# Editing a nanobody against Enhancer of rudimentary homolog

The target is Enhancer of rudimentary homolog: MSHTILLVQPTKRPEGRTYADYESVNECMEGVCKMYEEHLKRMNPNSPSITYDISQLFDFIDDLADLSCLVYRVDTQTYQPYNKDWIKEKIYVLLRRQAQQAGK

The starting nanobody, numbered sequentially along its chain, is: EVQLVESGGGLVQPGRSLTLSCAASGFTFSGSIFGWYRQAPGKQRELVAAIYRRATLYIDSVRGRFTISRDNAKNSIYLQMNSLRPEDTALYYCARLEVYDDSDGVTIYWGQGTQVTVSS

Predicted starting complex, target first:
Amino acid sequence: MSHTILLVQPTKRPEGRTYADYESVNECMEGVCKMYEEHLKRMNPNSPSITYDISQLFDFIDDLADLSCLVYRVDTQTYQPYNKDWIKEKIYVLLRRQAQQAGK
Amino acid sequence: EVQLVESGGGLVQPGRSLTLSCAASGFTFSGSIFGWYRQAPGKQRELVAAIYRRATLYIDSVRGRFTISRDNAKNSIYLQMNSLRPEDTALYYCARLEVYDDSDGVTIYWGQGTQVTVSS
Repeated sequence: MSHTILLVQPTKRPEGRTYADYESVNECMEGVCKMYEEHLKRMNPNSPSITYDISQLFDFIDDLADLSCLVYRVDTQTYQPYNKDWIKEKIYVLLRRQAQQAGK
Repeated sequence: EVQLVESGGGLVQPGRSLTLSCAASGFTFSGSIFGWYRQAPGKQRELVAAIYRRATLYIDSVRGRFTISRDNAKNSIYLQMNSLRPEDTALYYCARLEVYDDSDGVTIYWGQGTQVTVSS
């Protein structure tokens, strides 16, 4: 389990910056999905359970002014920073890696 | 112990529809990653569609024709298959994926499979 800090800047305005922390990378990625779900709820208050193609989440992430995370590394006792593209890839791999392992 | 039971398969003509269902039991349903996979004779099992929370992913050959969904209250996962084609003929499996913190560690729990045959 790697303590992970998510850093979010929704727009170019710095007063909108926020953070959240998680006990693991996977919980952080769940948090990113929840952030988009709250966005969809605000945009579609009459349809709060809308499912979406993963590409819509990626478009949402791309539109954020900044998104990054800090992942704690036990071996160095430091936090390693990762950017939007890394976060998108981690979420994609959760869904897509399943296909490569299904034949085993 | 996780148990997954598929149902809804059958023999249908091209262009028709089927709904596959998967009843999950034995563990907490929320937060899990689920997928529908299929295996045609002589081929490897392939992902068809996956769902994590509300995020979905489809392989290109089924996009726009198949829809994966979940009902957390019923502990069930569904695959709506429209405009079925002969190449969709396969044994369809529901799967639950347990992902470990290391990026390579995945355990897959399989159902027994339900046969879908699309033929004139």

All structures and effects on binding here are computed from a model's assessment of the interface, not measured.

## The CDR2 and CDR3 loops

What happens with A55->S and Y100->L together? The nanobody's A55 rests against target Y52, while its Y100 grazes target N26. Predicted binding is much weaker than for the parent, the best design so far. The model cannot place this variant reliably, and neither edit can be blamed alone.

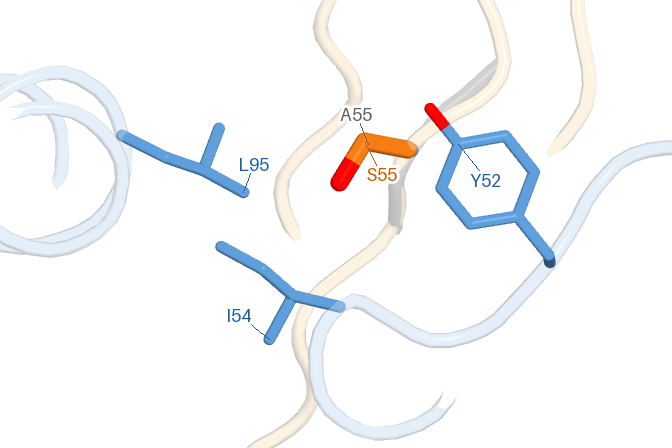
A55->S beside target Y52, I54 and L95, with the old side chain gray, the new one orange and target residues blue. These views use one predicted model apiece and draw its polar contacts as dashes; a bond that most other predictions lack is treated as absent in the text.

How does R53->Q fare? In CDR2, R53 forms salt bridges with target E30 and E37, close to the like charge of K34. The variant is expected to be a weaker binder. Glutamine touches target E30 and C33 and hydrogen-bonds to K34, which apparently does not make up for the lost charge pairing.

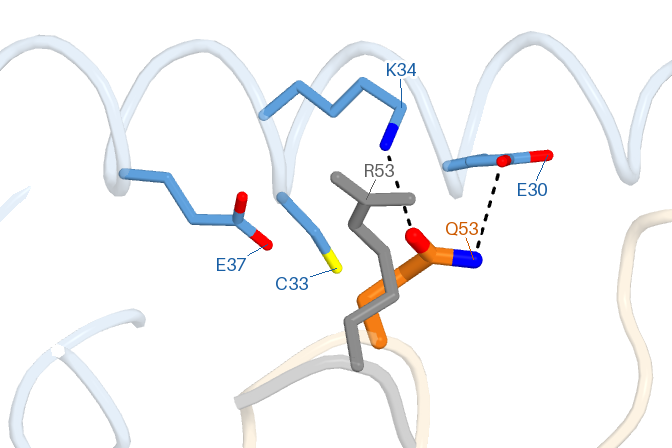
R53->Q with target E30, C33, K34 and E37.

What about V106->D, at a CDR3 position with no consistent target contact? Predicted binding is stronger, and this design becomes the parent. Aspartate forms a salt bridge with target R97, and framework Y37 gains a hydrogen bond to that arginine's backbone. Matching the target's positive charge is the likely benefit.

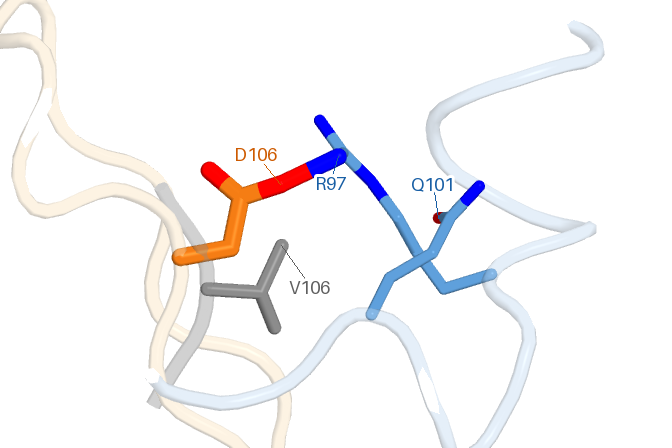
V106->D near target R97 and Q101.

What do A55->F and T56->R do as a pair? The binder's A55 touches target Y52, and its T56 makes backbone hydrogen bonds with target Y52 and I54. This step is predicted to be very harmful. No dependable complex emerges. Added bulk may disturb the backbone pairing, though the edits' effects cannot be separated here.

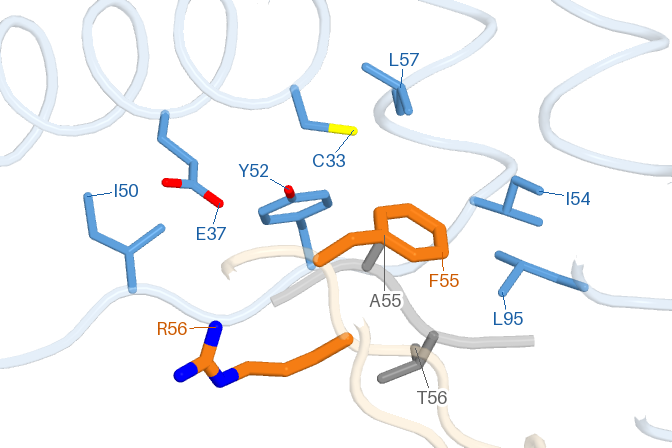
A55->F and T56->R among target residues including I50, Y52, I54 and L95.

How does the binder respond to Y52->N? Its own Y52, in CDR2, lies against target E30, C33, L94 and L95. It is expected to be a much weaker binder. Its position on the target becomes uncertain, probably because a small polar amide cannot cover the largely nonpolar surface under the ring.

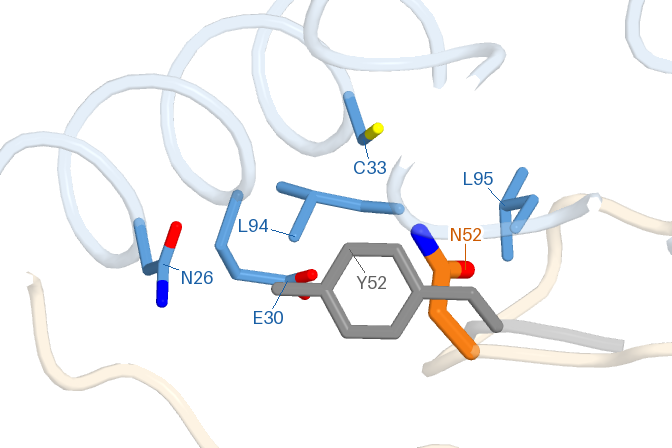
Binder Y52->N with target N26, E30, C33, L94 and L95.

## Around target R97 and target Y52

Does L97->Q matter, given that this CDR3 leucine leans on target R97? The edit is predicted to be harmless but no improvement, so the parent stays. Glutamine still touches target R97, while binder V99 gains contact with target N26 and binder D106 loses its packing against the arginine. A neutral polar side chain seems acceptable here.

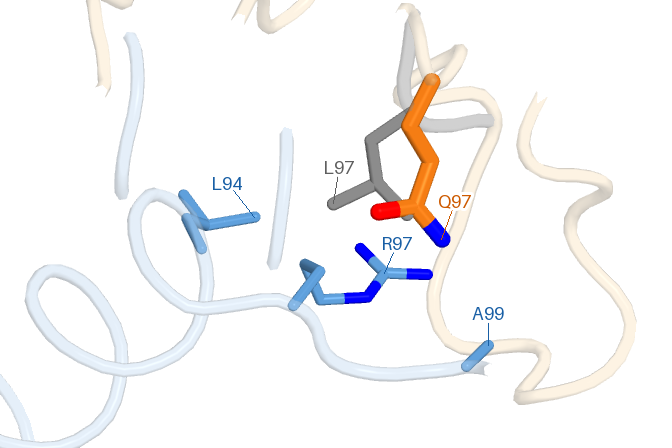
L97->Q beside target L94, R97 and A99.

What if R53->K comes with L97->V? Binder R53 pairs with target E30 and E37 and touches K34, while binder L97 meets target R97. Predicted binding is far weaker. Lysine keeps only target E30, and valine still contacts target R97. The shorter reach of either side chain could matter, but neither edit is tested alone.

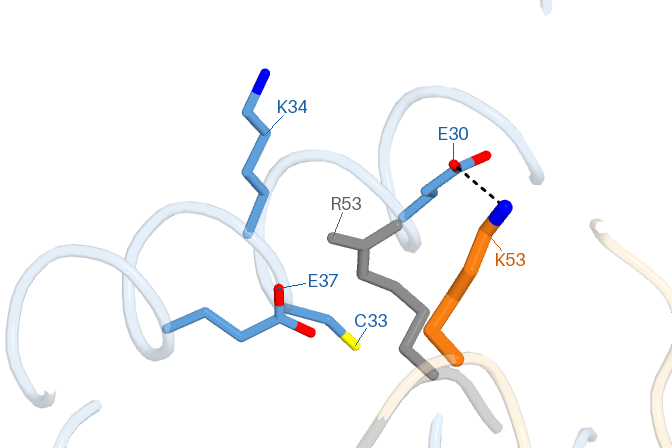
R53->K with target E30, C33, K34 and E37.

What does A55->W do to the binder's small contact with target Y52? The edit is predicted to be very harmful. The model finds no convincing way to seat the nanobody, suggesting that tryptophan is too large or rigid for this space.

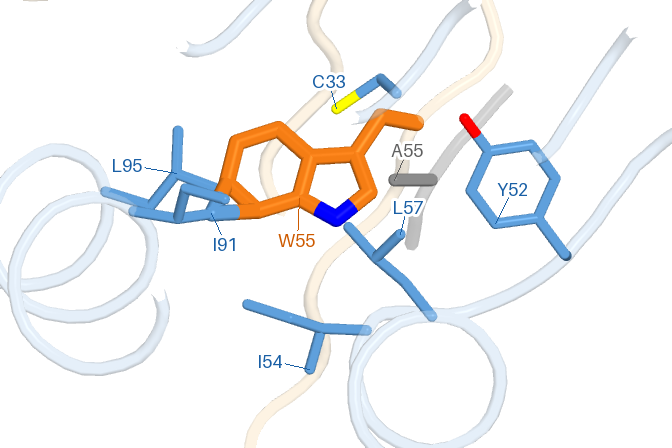
A55->W amid target C33, Y52, I54, L57, I91 and L95.

And T56->R alone, where the binder's backbone pairs with target Y52 and I54? The result is expected to be a much weaker binder. The backbone pairing survives and arginine adds a salt bridge to target D53, but threonine's additional hydrogen bond to the backbone of target Y52 disappears. Binder Y52 also loses target L94, and binder R54 loses target S49. Threonine may set the loop's fit in a way that a new charge pair cannot replace.

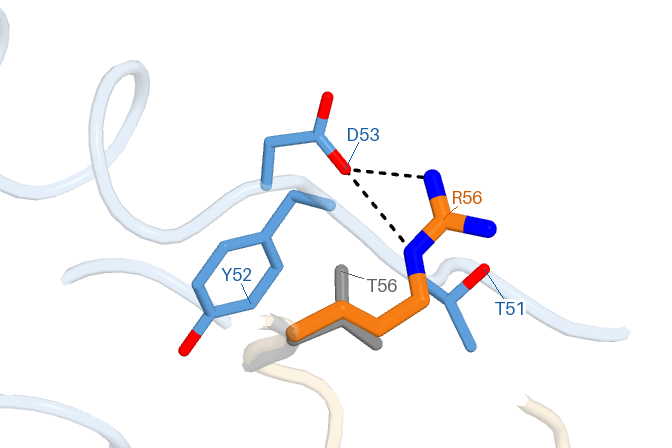
T56->R alongside target T51, Y52 and D53.

What follows from L97->D, which replaces the leucine against target R97 with an acid? Predicted binding is weaker. A salt bridge to that arginine replaces the packing, binder I108 gains target Q98, and binder Y52 loses target L94. Drawing a carboxylate out of water may cost more than the bridge returns.

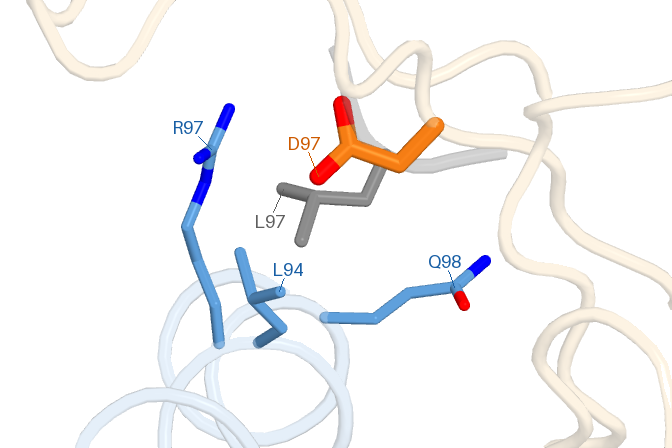
L97->D with target L94, R97 and Q98.

How about D104->W, at a CDR3 position that has no regular partner on the target? Predicted binding is essentially unchanged, and the edit is not kept. Tryptophan reaches target K90 and V93, while binder D106 stops packing against target R97, so gain and loss may cancel.

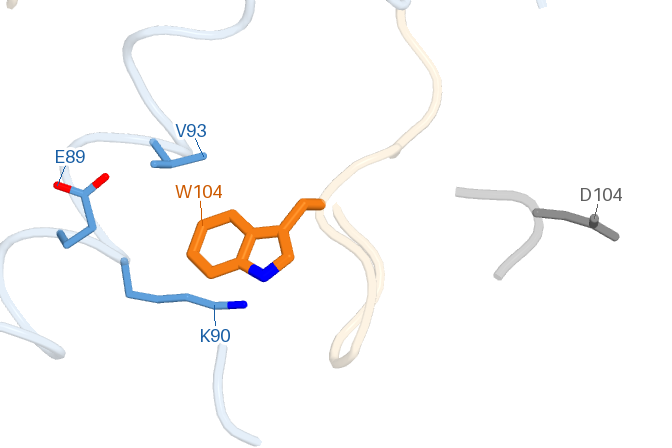
D104->W near target E89, K90 and V93, with the old binder laid onto the new pose.

What does the longer acid of L97->E do in place of leucine's contact with target R97? This step is predicted to be very harmful. Glutamate both lies against the arginine and forms a salt bridge with it, while binder D106 loses its packing there. These contacts do not explain so large a drop, though an acid at 97 may compete with binder D106 for the same partner.

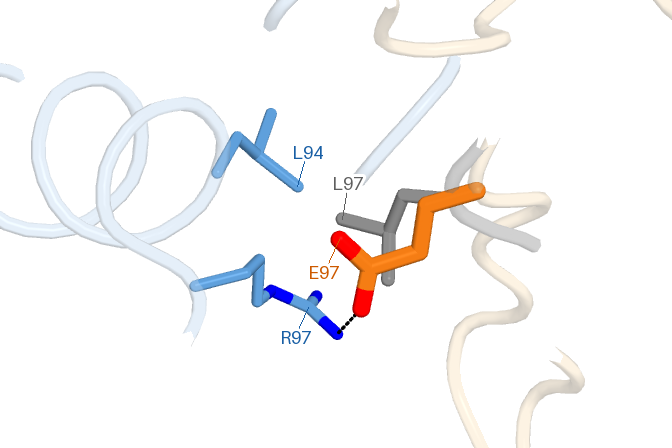
L97->E beside target L94 and R97.

## CDR2 and the target's helices

What comes of R53->S, which removes the arginine that spans target E30, K34 and E37? It is predicted to be harmless, with no clear gain, and the parent stays. Serine hydrogen-bonds to target E37, and the backbone of binder G31 bonds to target E30. Binder Y52 gains contact with target M29 and a hydrogen bond to the backbone of N26. A small residue may let its neighbors settle in and compensate in a way that glutamine does not.

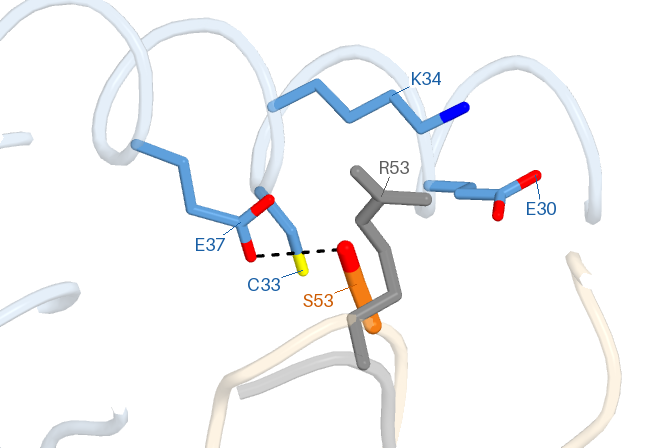
R53->S with target E30, C33, K34 and E37.

How do I51->W and L57->F fare together? Binder I51 only brushes target T51 and L95, whereas binder L57 nestles among target I54, Y92, L95 and R96. Predicted binding is much weaker. No trustworthy arrangement is found. Either larger ring could cause crowding, and this step cannot tell them apart.

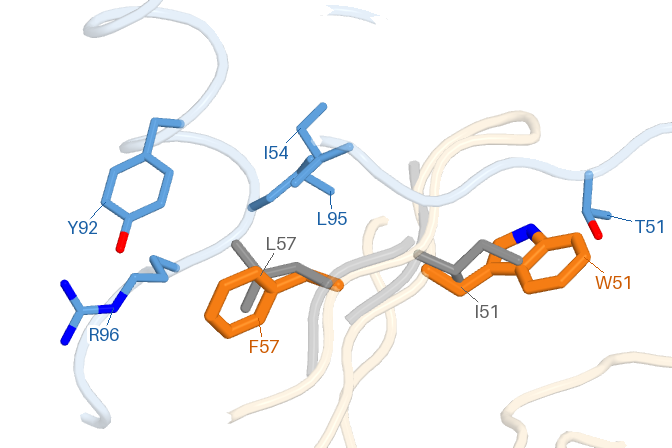
Binder L57->F and I51->W with target T51, I54, Y92, L95 and R96.

What about L57->I, which changes only the branching of the binder leucine in that same patch? The variant is expected to be a weaker binder. Isoleucine keeps target I54, L95 and R96 but loses Y92, and framework L47 loses target R96. Shape appears to matter here as well as hydrophobicity.

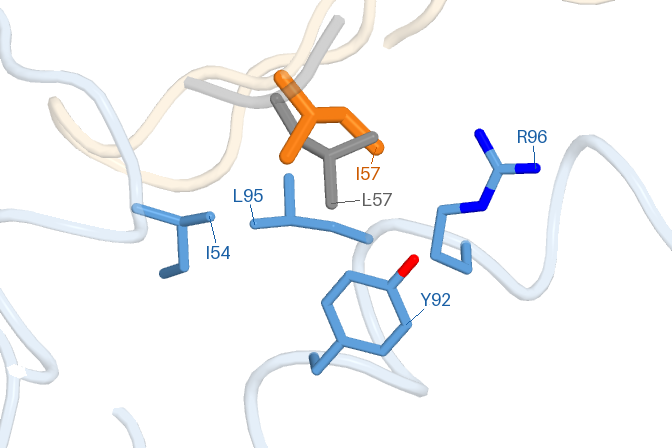
Binder L57->I among target I54, Y92, L95 and R96.

Where does A55->L lead, starting from alanine's contact with target Y52? The edit is predicted to be helpful and is carried into the parent. Leucine touches target Y52, I54, L57 and L95, although binder Y52 loses target L94 and L95 and binder R53 no longer packs against target E30. Leucine probably fills a hydrophobic hollow that alanine leaves partly empty and tryptophan overfills.

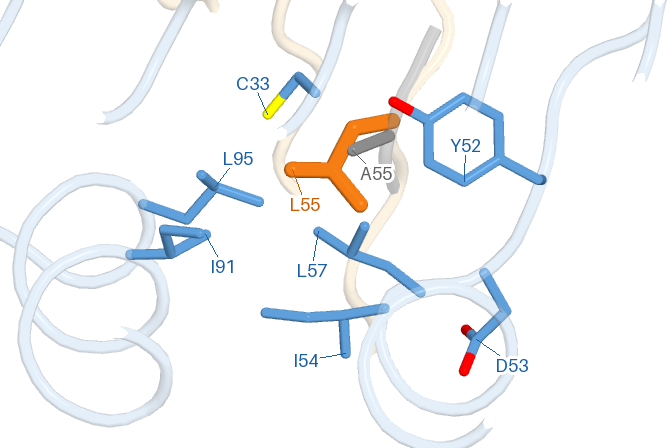
A55->L surrounded by target residues including Y52, I54, L57 and L95.

## Beside target D53 and R97

What happens when Y58->F is combined with D106->V? Binder Y58 skims target D53, and binder D106 holds the salt bridge to target R97. Predicted binding is stronger, and both edits are kept. Phenylalanine remains at the fringe, while the restored valine lies against target R97 and Q101. Binder Y52 regains target L94 and L95, and binder V99 meets target R97. Better packing may outweigh the lost bridge in this parent, but neither edit can take the credit alone.

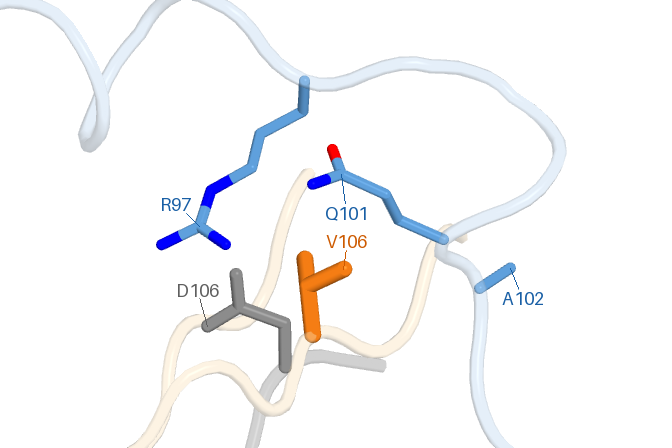
D106->V near target R97, Q101 and A102.

## The whole interface

The best design in the series differs from the start by A55->L and Y58->F, with position 106 back to valine. It is expected to be a much stronger binder than the start, and its interface is modelled with confidence.

Its sequence is: EVQLVESGGGLVQPGRSLTLSCAASGFTFSGSIFGWYRQAPGKQRELVAAIYRRLTLFIDSVRGRFTISRDNAKNSIYLQMNSLRPEDTALYYCARLEVYDDSDGVTIYWGQGTQVTVSS

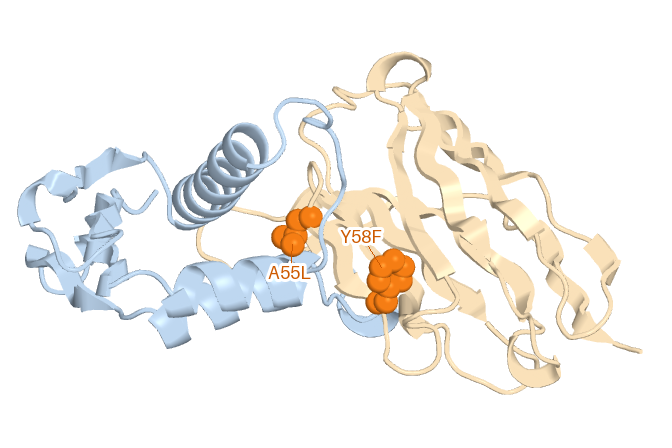
The final complex, with the target pale blue, the binder pale orange and side chains that differ from the start as orange spheres.

The predictions favor a CDR2 that fits closely against the nonpolar surface around target I54 and L95. On the binder, that means tyrosine at 52 and leucines at 55 and 57. Binder R54 and T56 pair with the target's backbone, and threonine is preferred to arginine at 56. Binder position 53 accepts arginine or serine facing target E37, while glutamine does less well.

In CDR3, the predictions favor a neutral leucine or glutamine at 97 against target R97. Binder position 106 can meet that arginine through aspartate's charge or, in the final design, valine's packing. Framework Y37, R45, L47 and W110 complete the contact around target R96 to A99, though no step tests them.

The binder edits to avoid, by these predictions, are tryptophan at 55, asparagine at 52, isoleucine at 57 and acids at 97. A new salt bridge is not enough by itself: those made from binder positions 56 and 97 all come with weaker predicted binding.